Q: What chemical problem does this site on bacterial tyrosine phenol-lyase pose for a nanobody?

A: Its helices mix aromatic rings and leucine with glutamates and arginines, so a binder has to cover oily surface while accommodating charges of both signs. All structures and binding effects here are computed predictions, not experimental findings.

Q: The target sequence is: MAVGLEEMTETEVAGSSPQFIEYFAERLQEYGVPVVTPPGGLACHVDAKAFLPHIPPLQYPAEALNAAMYLVSGARGVERGTMSEDRDQNGDEIVARMELVRIAIPRRAFTLGQIEYVAQRVSWLHQHRELIGGLRFVEEPPVMRFFFGRLEPLGGDWGKKIVDAFHTDFGTEL

The starting nanobody, our first parent sequence, is: QVQLQESGGGLVQPGGSLRLSCAASGTDVFTHSMGWYRQAPGKERELVASILKSGLPVYAESVEGRFTISRDNVKNTLYLQMNSLKPEDTAMYYCRDDKTGSWGQGTQVTVSS

Predicted complex (target, then binder):
Amino acid sequence: MAVGLEEMTETEVAGSSPQFIEYFAERLQEYGVPVVTPPGGLACHVDAKAFLPHIPPLQYPAEALNAAMYLVSGARGVERGTMSEDRDQNGDEIVARMELVRIAIPRRAFTLGQIEYVAQRVSWLHQHRELIGGLRFVEEPPVMRFFFGRLEPLGGDWGKKIVDAFHTDFGTEL
Amino acid sequence: QVQLQESGGGLVQPGGSLRLSCAASGTDVFTHSMGWYRQAPGKERELVASILKSGLPVYAESVEGRFTISRDNVKNTLYLQMNSLKPEDTAMYYCRDDKTGSWGQGTQVTVSS
Repeated sequence: MAVGLEEMTETEVAGSSPQFIEYFAERLQEYGVPVVTPPGGLACHVDAKAFLPHIPPLQYPAEALNAAMYLVSGARGVERGTMSEDRDQNGDEIVARMELVRIAIPRRAFTLGQIEYVAQRVSWLHQHRELIGGLRFVEEPPVMRFFFGRLEPLGGDWGKKIVDAFHTDFGTEL
Repeated sequence: QVQLQESGGGLVQPGGSLRLSCAASGTDVFTHSMGWYRQAPGKERELVASILKSGLPVYAESVEGRFTISRDNVKNTLYLQMNSLKPEDTAMYYCRDDKTGSWGQGTQVTVSS
């Protein structure tokens, strides 16, 4: 609970670094990672629909991408996709128009080198995107499921496979 | 085959200036981002300045206001103008081609009284 609230406080609005955000977005584009262009000024939005075309919206590709990015880079964004929609009054899913991972760069939270570190690891993840699977709720409250819900991997522990592949392939600094 | 050759390093007094050059071949310094990194003895290599494909320069906080990154399309060369140098700037400086991940051999900058 507290971690989710802290991540959603948007303190980066007061201290955001537009140059670092533009740097991050452009570096991801150079690596071939799909991002929304131009950057939103306060954040970089990674396009999870383009990143993970094999994951349907009801398996929450933006949250799956967010989780995978955290595993390889330590950076956690905010999901802006189908998981963030509560169910309608009939209990049916509301498919979001976009599946985005919003990454904000709070001022003084990261050095320029750390931003490049994250970009390189997201690039590695994109090259291994077939390892990322979908998610399902195991605890789904009737409202604010994006905040209070709990999800697990579909089709086995693909998170472990990603971590194992990452440790085998990627261990070299810049 | 990408080749990067740094030059312009040397010994300089605190408060002095140096201009580093990175002559590139096998790559075009204008078609993607380029970066300057530095590595002091016993420390990790750190990014100090980058110039994006768009031409936007981005700097580490430790050098902002003192260092200026630029490039010359005609000479296919990346530059780092370093002003108001401090002993903490002492390091081996490397040019990096961000498209291929290629590095130059480095040029030593020593700031000492």

Numbering runs sequentially along each chain, not by an antibody scheme. What does the mutation p.Lys53Tyr do in CDR2?

A: The binder's Lys53 hydrogen-bonds through its backbone to the target's Glu26. With tyrosine, predicted affinity decreases, and the mutant has no reliable pose. Losing a positive charge near target glutamates may be the cost.

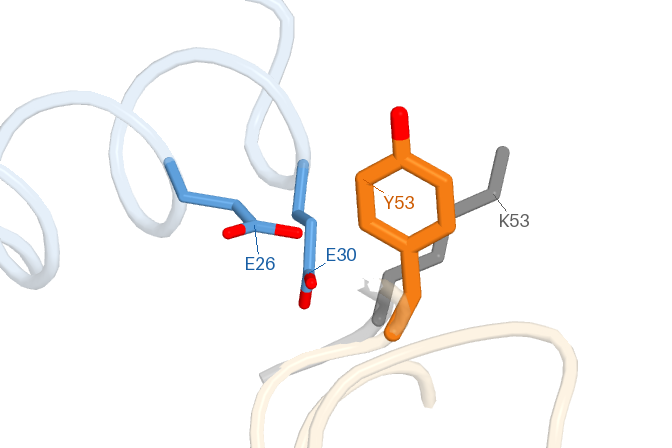
Position 53 in p.Lys53Tyr, overlaid on the parent pose near Glu26 and Glu30, with the old side chain gray, the new one orange and target residues blue. Each close-up shows one of several predicted models, with close polar atoms joined by dashes; the description keeps to bonds found in a majority of the models.

Q: What about p.Ser54Asn, next door?

A: Ser54 hydrogen-bonds to the target's Glu26 through both backbone and side chain. Predicted affinity decreases. The complex cannot be modelled with confidence, so it is only a guess that the larger amide fits this spot poorly.

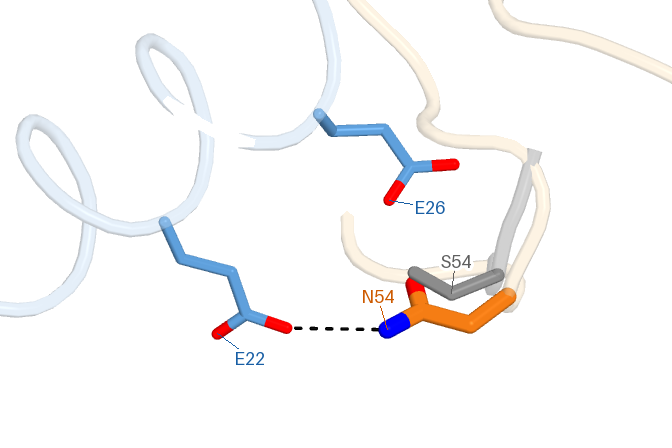
The p.Ser54Asn site beside the target's Glu22 and Glu26.

Q: And p.Asp98Pro, in CDR3?

A: Asp98 rests against the target's Arg27 and forms a salt bridge with it. Predicted affinity is essentially unchanged, so the parent stays. Proline keeps the packing, while the salt bridge and a bond from Ser54 to Glu26 disappear, suggesting that neither is essential.

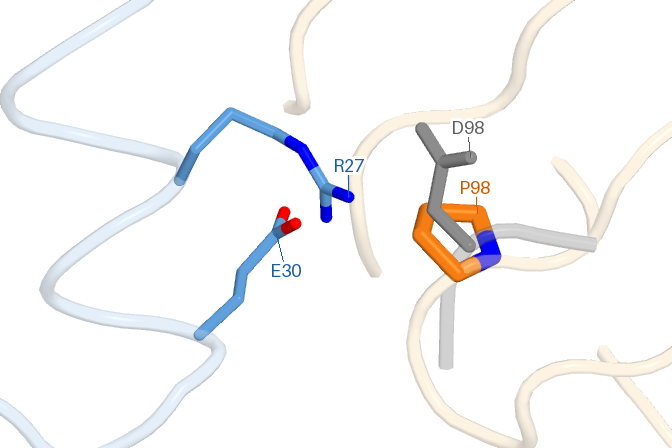
The p.Asp98Pro site with the target's Arg27 and Glu30.

Q: How does p.His32Asn/p.Ser50Val/p.Leu52Gln fare?

A: On the target, His32 grazes Glu30, Ser50 lies against Tyr23, and Leu52 covers Tyr23 and Glu26. Together the mutations decrease predicted affinity and leave no dependable pose. Polar glutamine may be a poor cover for the ring, but no single mutation can be blamed.

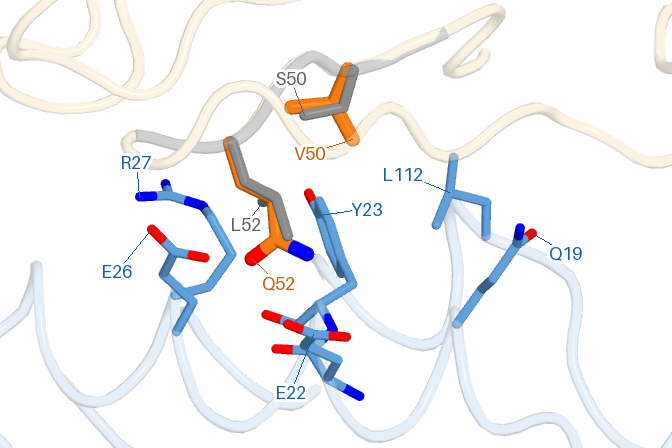
The p.Ser50Val and p.Leu52Gln mutations overlaid on the parent pose, near the target's Gln19, Glu22, Tyr23, Glu26, Arg27 and Leu112.

Q: What does p.Leu52Ile do alone?

A: It replaces that same leucine over Tyr23 and Glu26. Predicted affinity increases, and this mutant becomes the parent sequence. Isoleucine keeps both partners, the binder's Leu56 reaches the target's Gln19, and Ser54 loses a bond to Glu26. Branching nearer the backbone may seat the loop better.

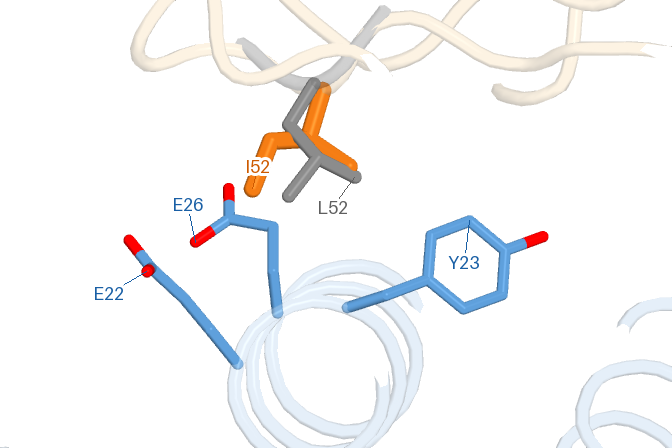
The p.Leu52Ile site with the target's Glu22, Tyr23 and Glu26.

Q: On this parent, what follows from p.Lys53Asn?

A: Lys53 now only brushes the target's Glu26 and Glu30. There is a large decrease in predicted affinity, with no trustworthy pose. Such light contact does not explain it, although charge can attract at a distance.

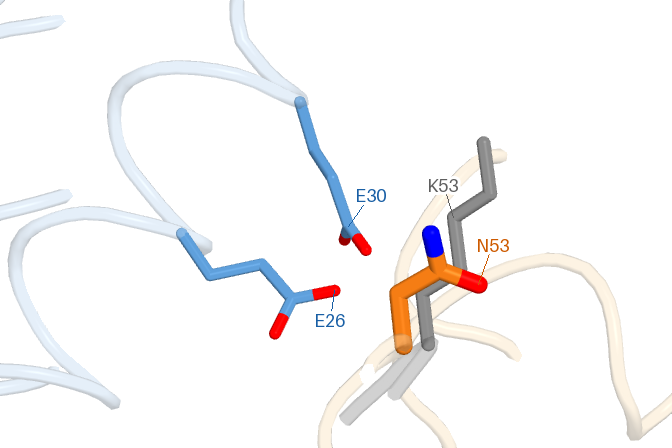
The p.Lys53Asn site near the target's Glu26 and Glu30.

Q: And p.Lys53Leu?

A: Leucine replaces the same lysine at the edge of those glutamates. Predicted affinity again decreases sharply, and the pose is uncertain. Aromatic, polar and aliphatic replacements all remove the positive charge, which points to that charge as the useful feature.

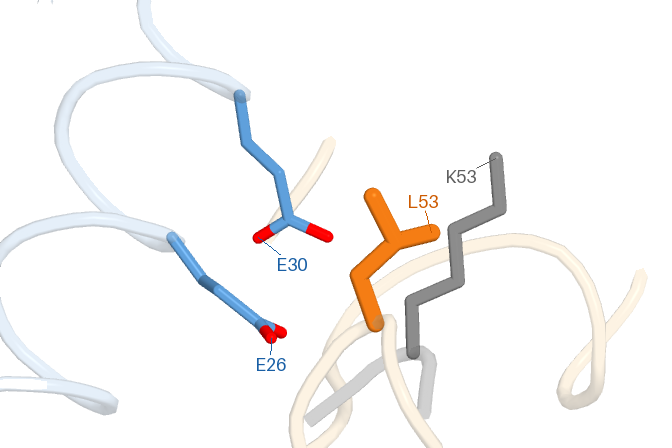
The p.Lys53Leu site with the target's Glu26 and Glu30.

Q: What happens with p.Leu56Trp?

A: Leu56, in CDR2, lies against the target's Gln19 and Glu22. Tryptophan brings a steep decrease in predicted affinity. No convincing pose emerges, perhaps because the rigid double ring is too bulky here.

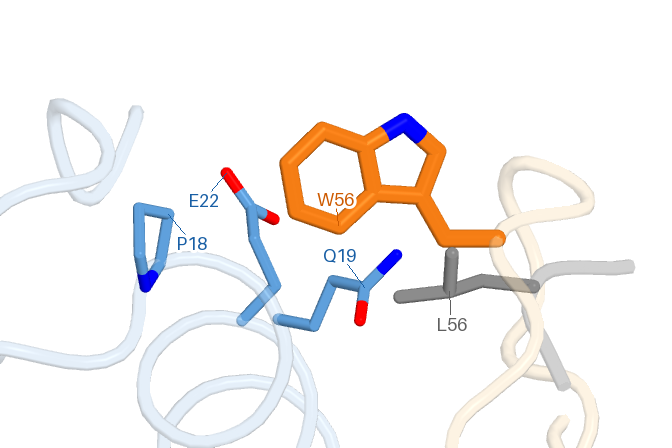
The p.Leu56Trp site beside the target's Pro18, Gln19 and Glu22.

Q: What about p.Ser33Pro, in CDR1?

A: Ser33 hydrogen-bonds to the target's Arg27 and Glu30, the latter also through its backbone. Predicted affinity decreases greatly, and the binder's placement becomes unclear. Proline has neither a hydroxyl nor a backbone NH to donate, and it may also distort the loop.

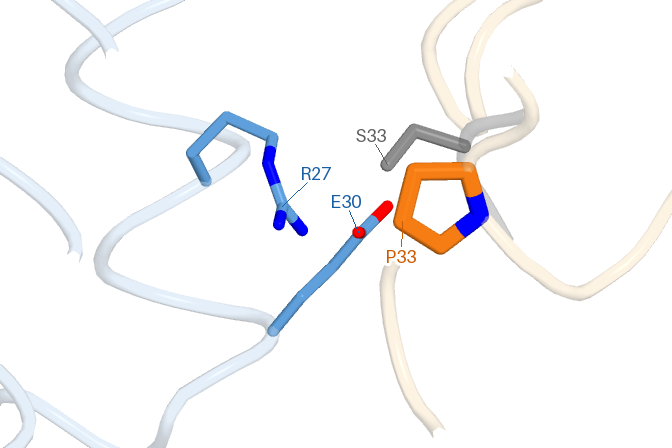
The p.Ser33Pro mutation overlaid on the parent pose, by the target's Arg27 and Glu30.

Q: How does p.Asp98Leu fare?

A: In this parent, Asp98 touches the target's Arg27 without a salt bridge. Predicted affinity increases greatly, making this the new parent sequence. Leu98 packs against Arg27 and Glu116, and its backbone hydrogen-bonds to Arg27 and the target's Tyr31. The binder's Ser50 gains a bond to Tyr23, Ile52 reaches Arg27, and Lys53 meets Glu30. Ser33 loses its bond to Arg27, but the binder's Arg96 no longer sits close to that like charge. Leucine probably suits the hydrocarbon stems of the charged target residues.

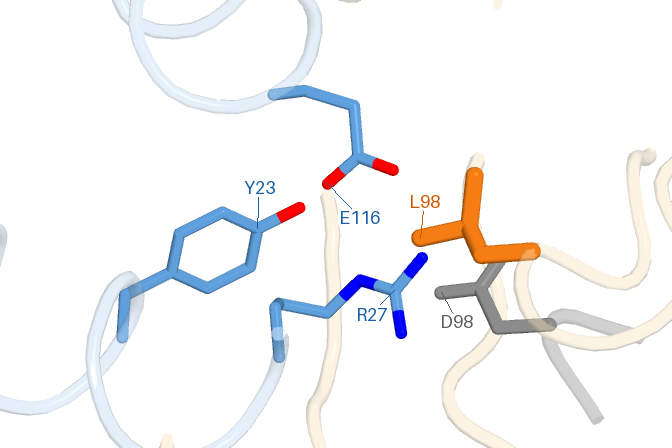
The p.Asp98Leu site among the target's Tyr23, Arg27 and Glu116.

Q: What comes of p.Ser33Asn/p.Ser50Thr/p.Leu56Met?

A: Ser33 touches Arg27 and bonds to Glu30, Ser50 packs against and bonds to Tyr23, and Leu56 contacts Glu22. The combination causes a large decrease in predicted affinity. Asn33 bonds to Glu26 and Glu30, Met56 touches Gln19 and Glu22, and Lys53 forms a salt bridge with Glu26. However, Thr50 lacks the bond to Tyr23, and the binder's Leu47, Ile52 and Lys53 lose packing against Glu116, Arg27 and Glu30 respectively. The new polar contacts apparently cannot compensate, though each mutation's share is unknown.

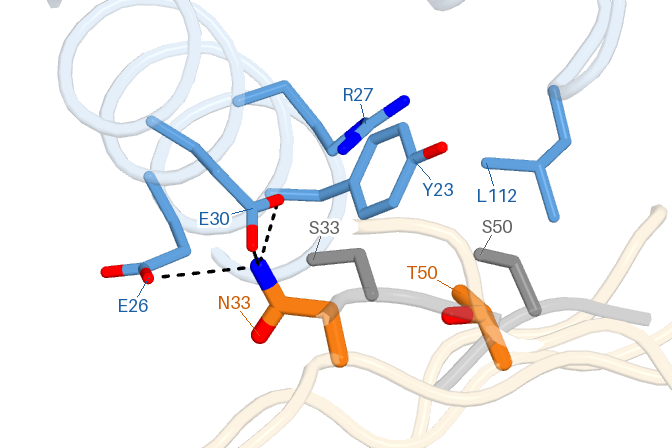
The p.Ser33Asn and p.Ser50Thr sites with the target's Tyr23, Glu26, Arg27, Glu30 and Leu112.

Q: And p.Ile52Met?

A: Ile52 spans the target's Tyr23, Glu26 and Arg27. With methionine, predicted affinity decreases. The longer chain keeps Tyr23 and Glu26 but trades Arg27 for Glu22, so a compact, branched shape seems to fit better.

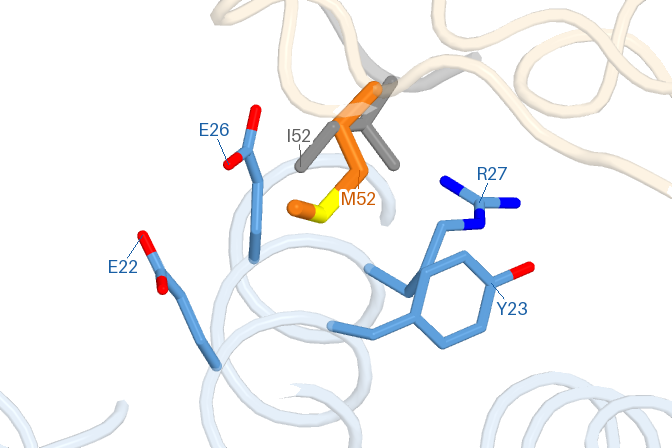
The p.Ile52Met site with the target's Glu22, Tyr23, Glu26 and Arg27.

Q: What does p.Leu98Ala do?

A: Leu98 packs against Arg27 and Glu116, with backbone bonds to Arg27 and Tyr31. Predicted affinity decreases steeply. Alanine only skims Arg27 and Glu30, the contacts that Ser50, Ile52 and Lys53 gain with leucine vanish, and Arg96 is again near Arg27. Leucine's bulk evidently helps position the backbone and its neighbors.

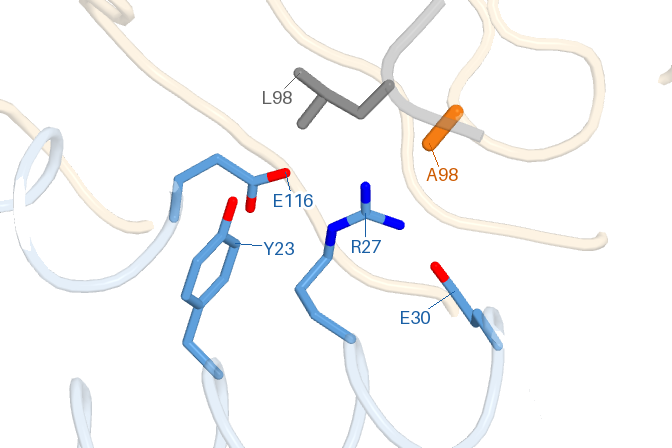
The p.Leu98Ala site near the target's Tyr23, Arg27, Glu30 and Glu116.

Q: And p.Leu98Glu?

A: This puts an acid in place of the leucine lying against Arg27 and Glu116. The decrease in predicted affinity is large. Glu98 makes a salt bridge with Arg27 but sits near the negative Glu116 and lacks the backbone bonds. Leu47 loses Glu116, Ser50 its bond to Tyr23, and Ile52 its contact with Arg27. Repulsion and lost packing probably outweigh the ion pair.

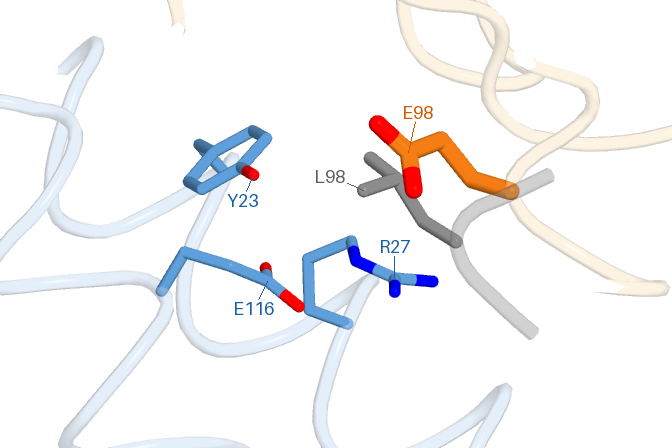
The p.Leu98Glu site with the target's Tyr23, Arg27 and Glu116.

Q: How about p.Leu56Tyr?

A: Leu56 rests on the target's Glu22 in this parent. Predicted affinity decreases. Tyrosine contacts Gln19 instead, and Ile52 slips off Arg27. As with tryptophan, an aromatic ring may be awkward to accommodate.

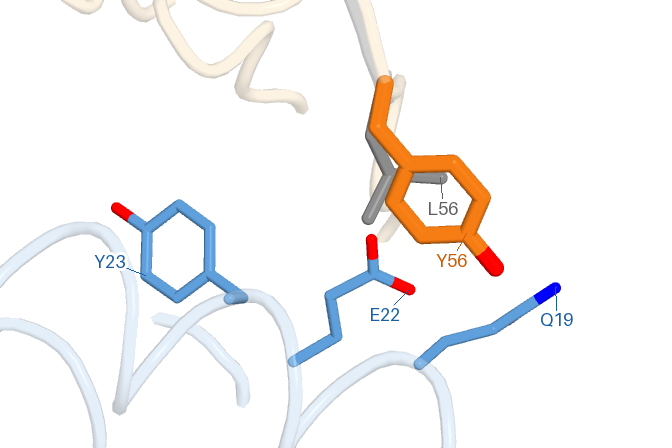
The p.Leu56Tyr site beside the target's Gln19, Glu22 and Tyr23.

Q: What is the effect of p.Val29Ile/p.Pro57Ala/p.Val58Leu?

A: Val29 in CDR1 has no lasting target contact. In CDR2, Pro57 grazes Gln19, and Val58 sits on the target's Phe20, Tyr23 and Leu112. Predicted affinity increases, and all three mutations are carried forward. Leu58 covers the same patch, while Ile29 and Ala57 make no stable contact. Ser50 gains Leu112 and Leu56 gains Tyr23, though Lys53 loses its packing against Glu30. Leucine may fill the patch better, or removing proline may relax the loop, but their effects cannot be separated.

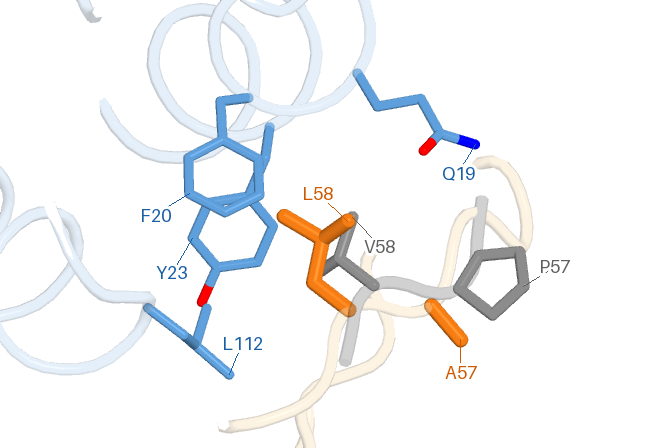
The p.Pro57Ala and p.Val58Leu sites with the target's Gln19, Phe20, Tyr23 and Leu112.

Q: Which design is best overall?

A: The one carrying p.Val29Ile/p.Leu52Ile/p.Pro57Ala/p.Val58Leu/p.Asp98Leu. Its interface is confidently modelled, and its predicted affinity is far above that of the starting nanobody.

Its sequence is: QVQLQESGGGLVQPGGSLRLSCAASGTDIFTHSMGWYRQAPGKERELVASIIKSGLALYAESVEGRFTISRDNVKNTLYLQMNSLKPEDTAMYYCRDLKTGSWGQGTQVTVSS

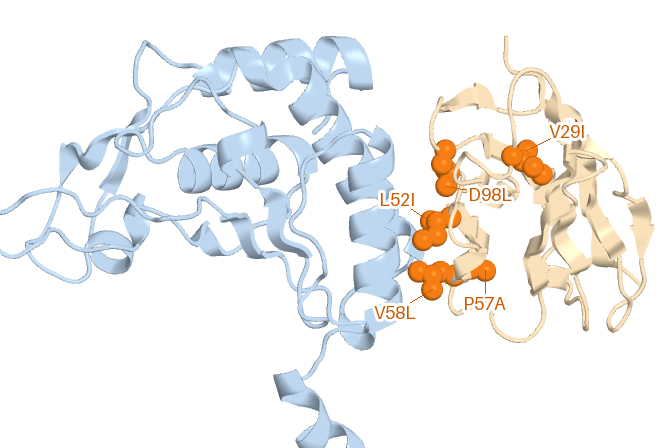
The whole final complex, with the target pale blue, the binder pale orange and side chains that differ from the start as orange spheres.

Q: What does this target want from a binder?

A: The predictions favor aliphatic side chains of the right shape. The binder's Leu98 covers the target's Arg27 and Glu116, Ile52 spans Tyr23, Glu26 and Arg27, Leu56 lies along Gln19, Glu22 and Tyr23, and Leu58 covers Phe20, Tyr23 and Leu112. Small serines at binder positions 33 and 50 supply hydrogen bonds to Glu30 and Tyr23, and lysine is preferred at 53. The binder's Leu47 against Leu112 and Glu116, Lys99 against Glu30, and Glu64 paired with Arg107 also line the interface, but are untested.

The predictions disfavor acids or alanine at binder position 98, aromatic rings at 56, methionine at 52, proline at 33, asparagine at 54 and uncharged replacements at 53. Around the target's Arg27, they reward close packing and backbone hydrogen bonds more than a salt bridge.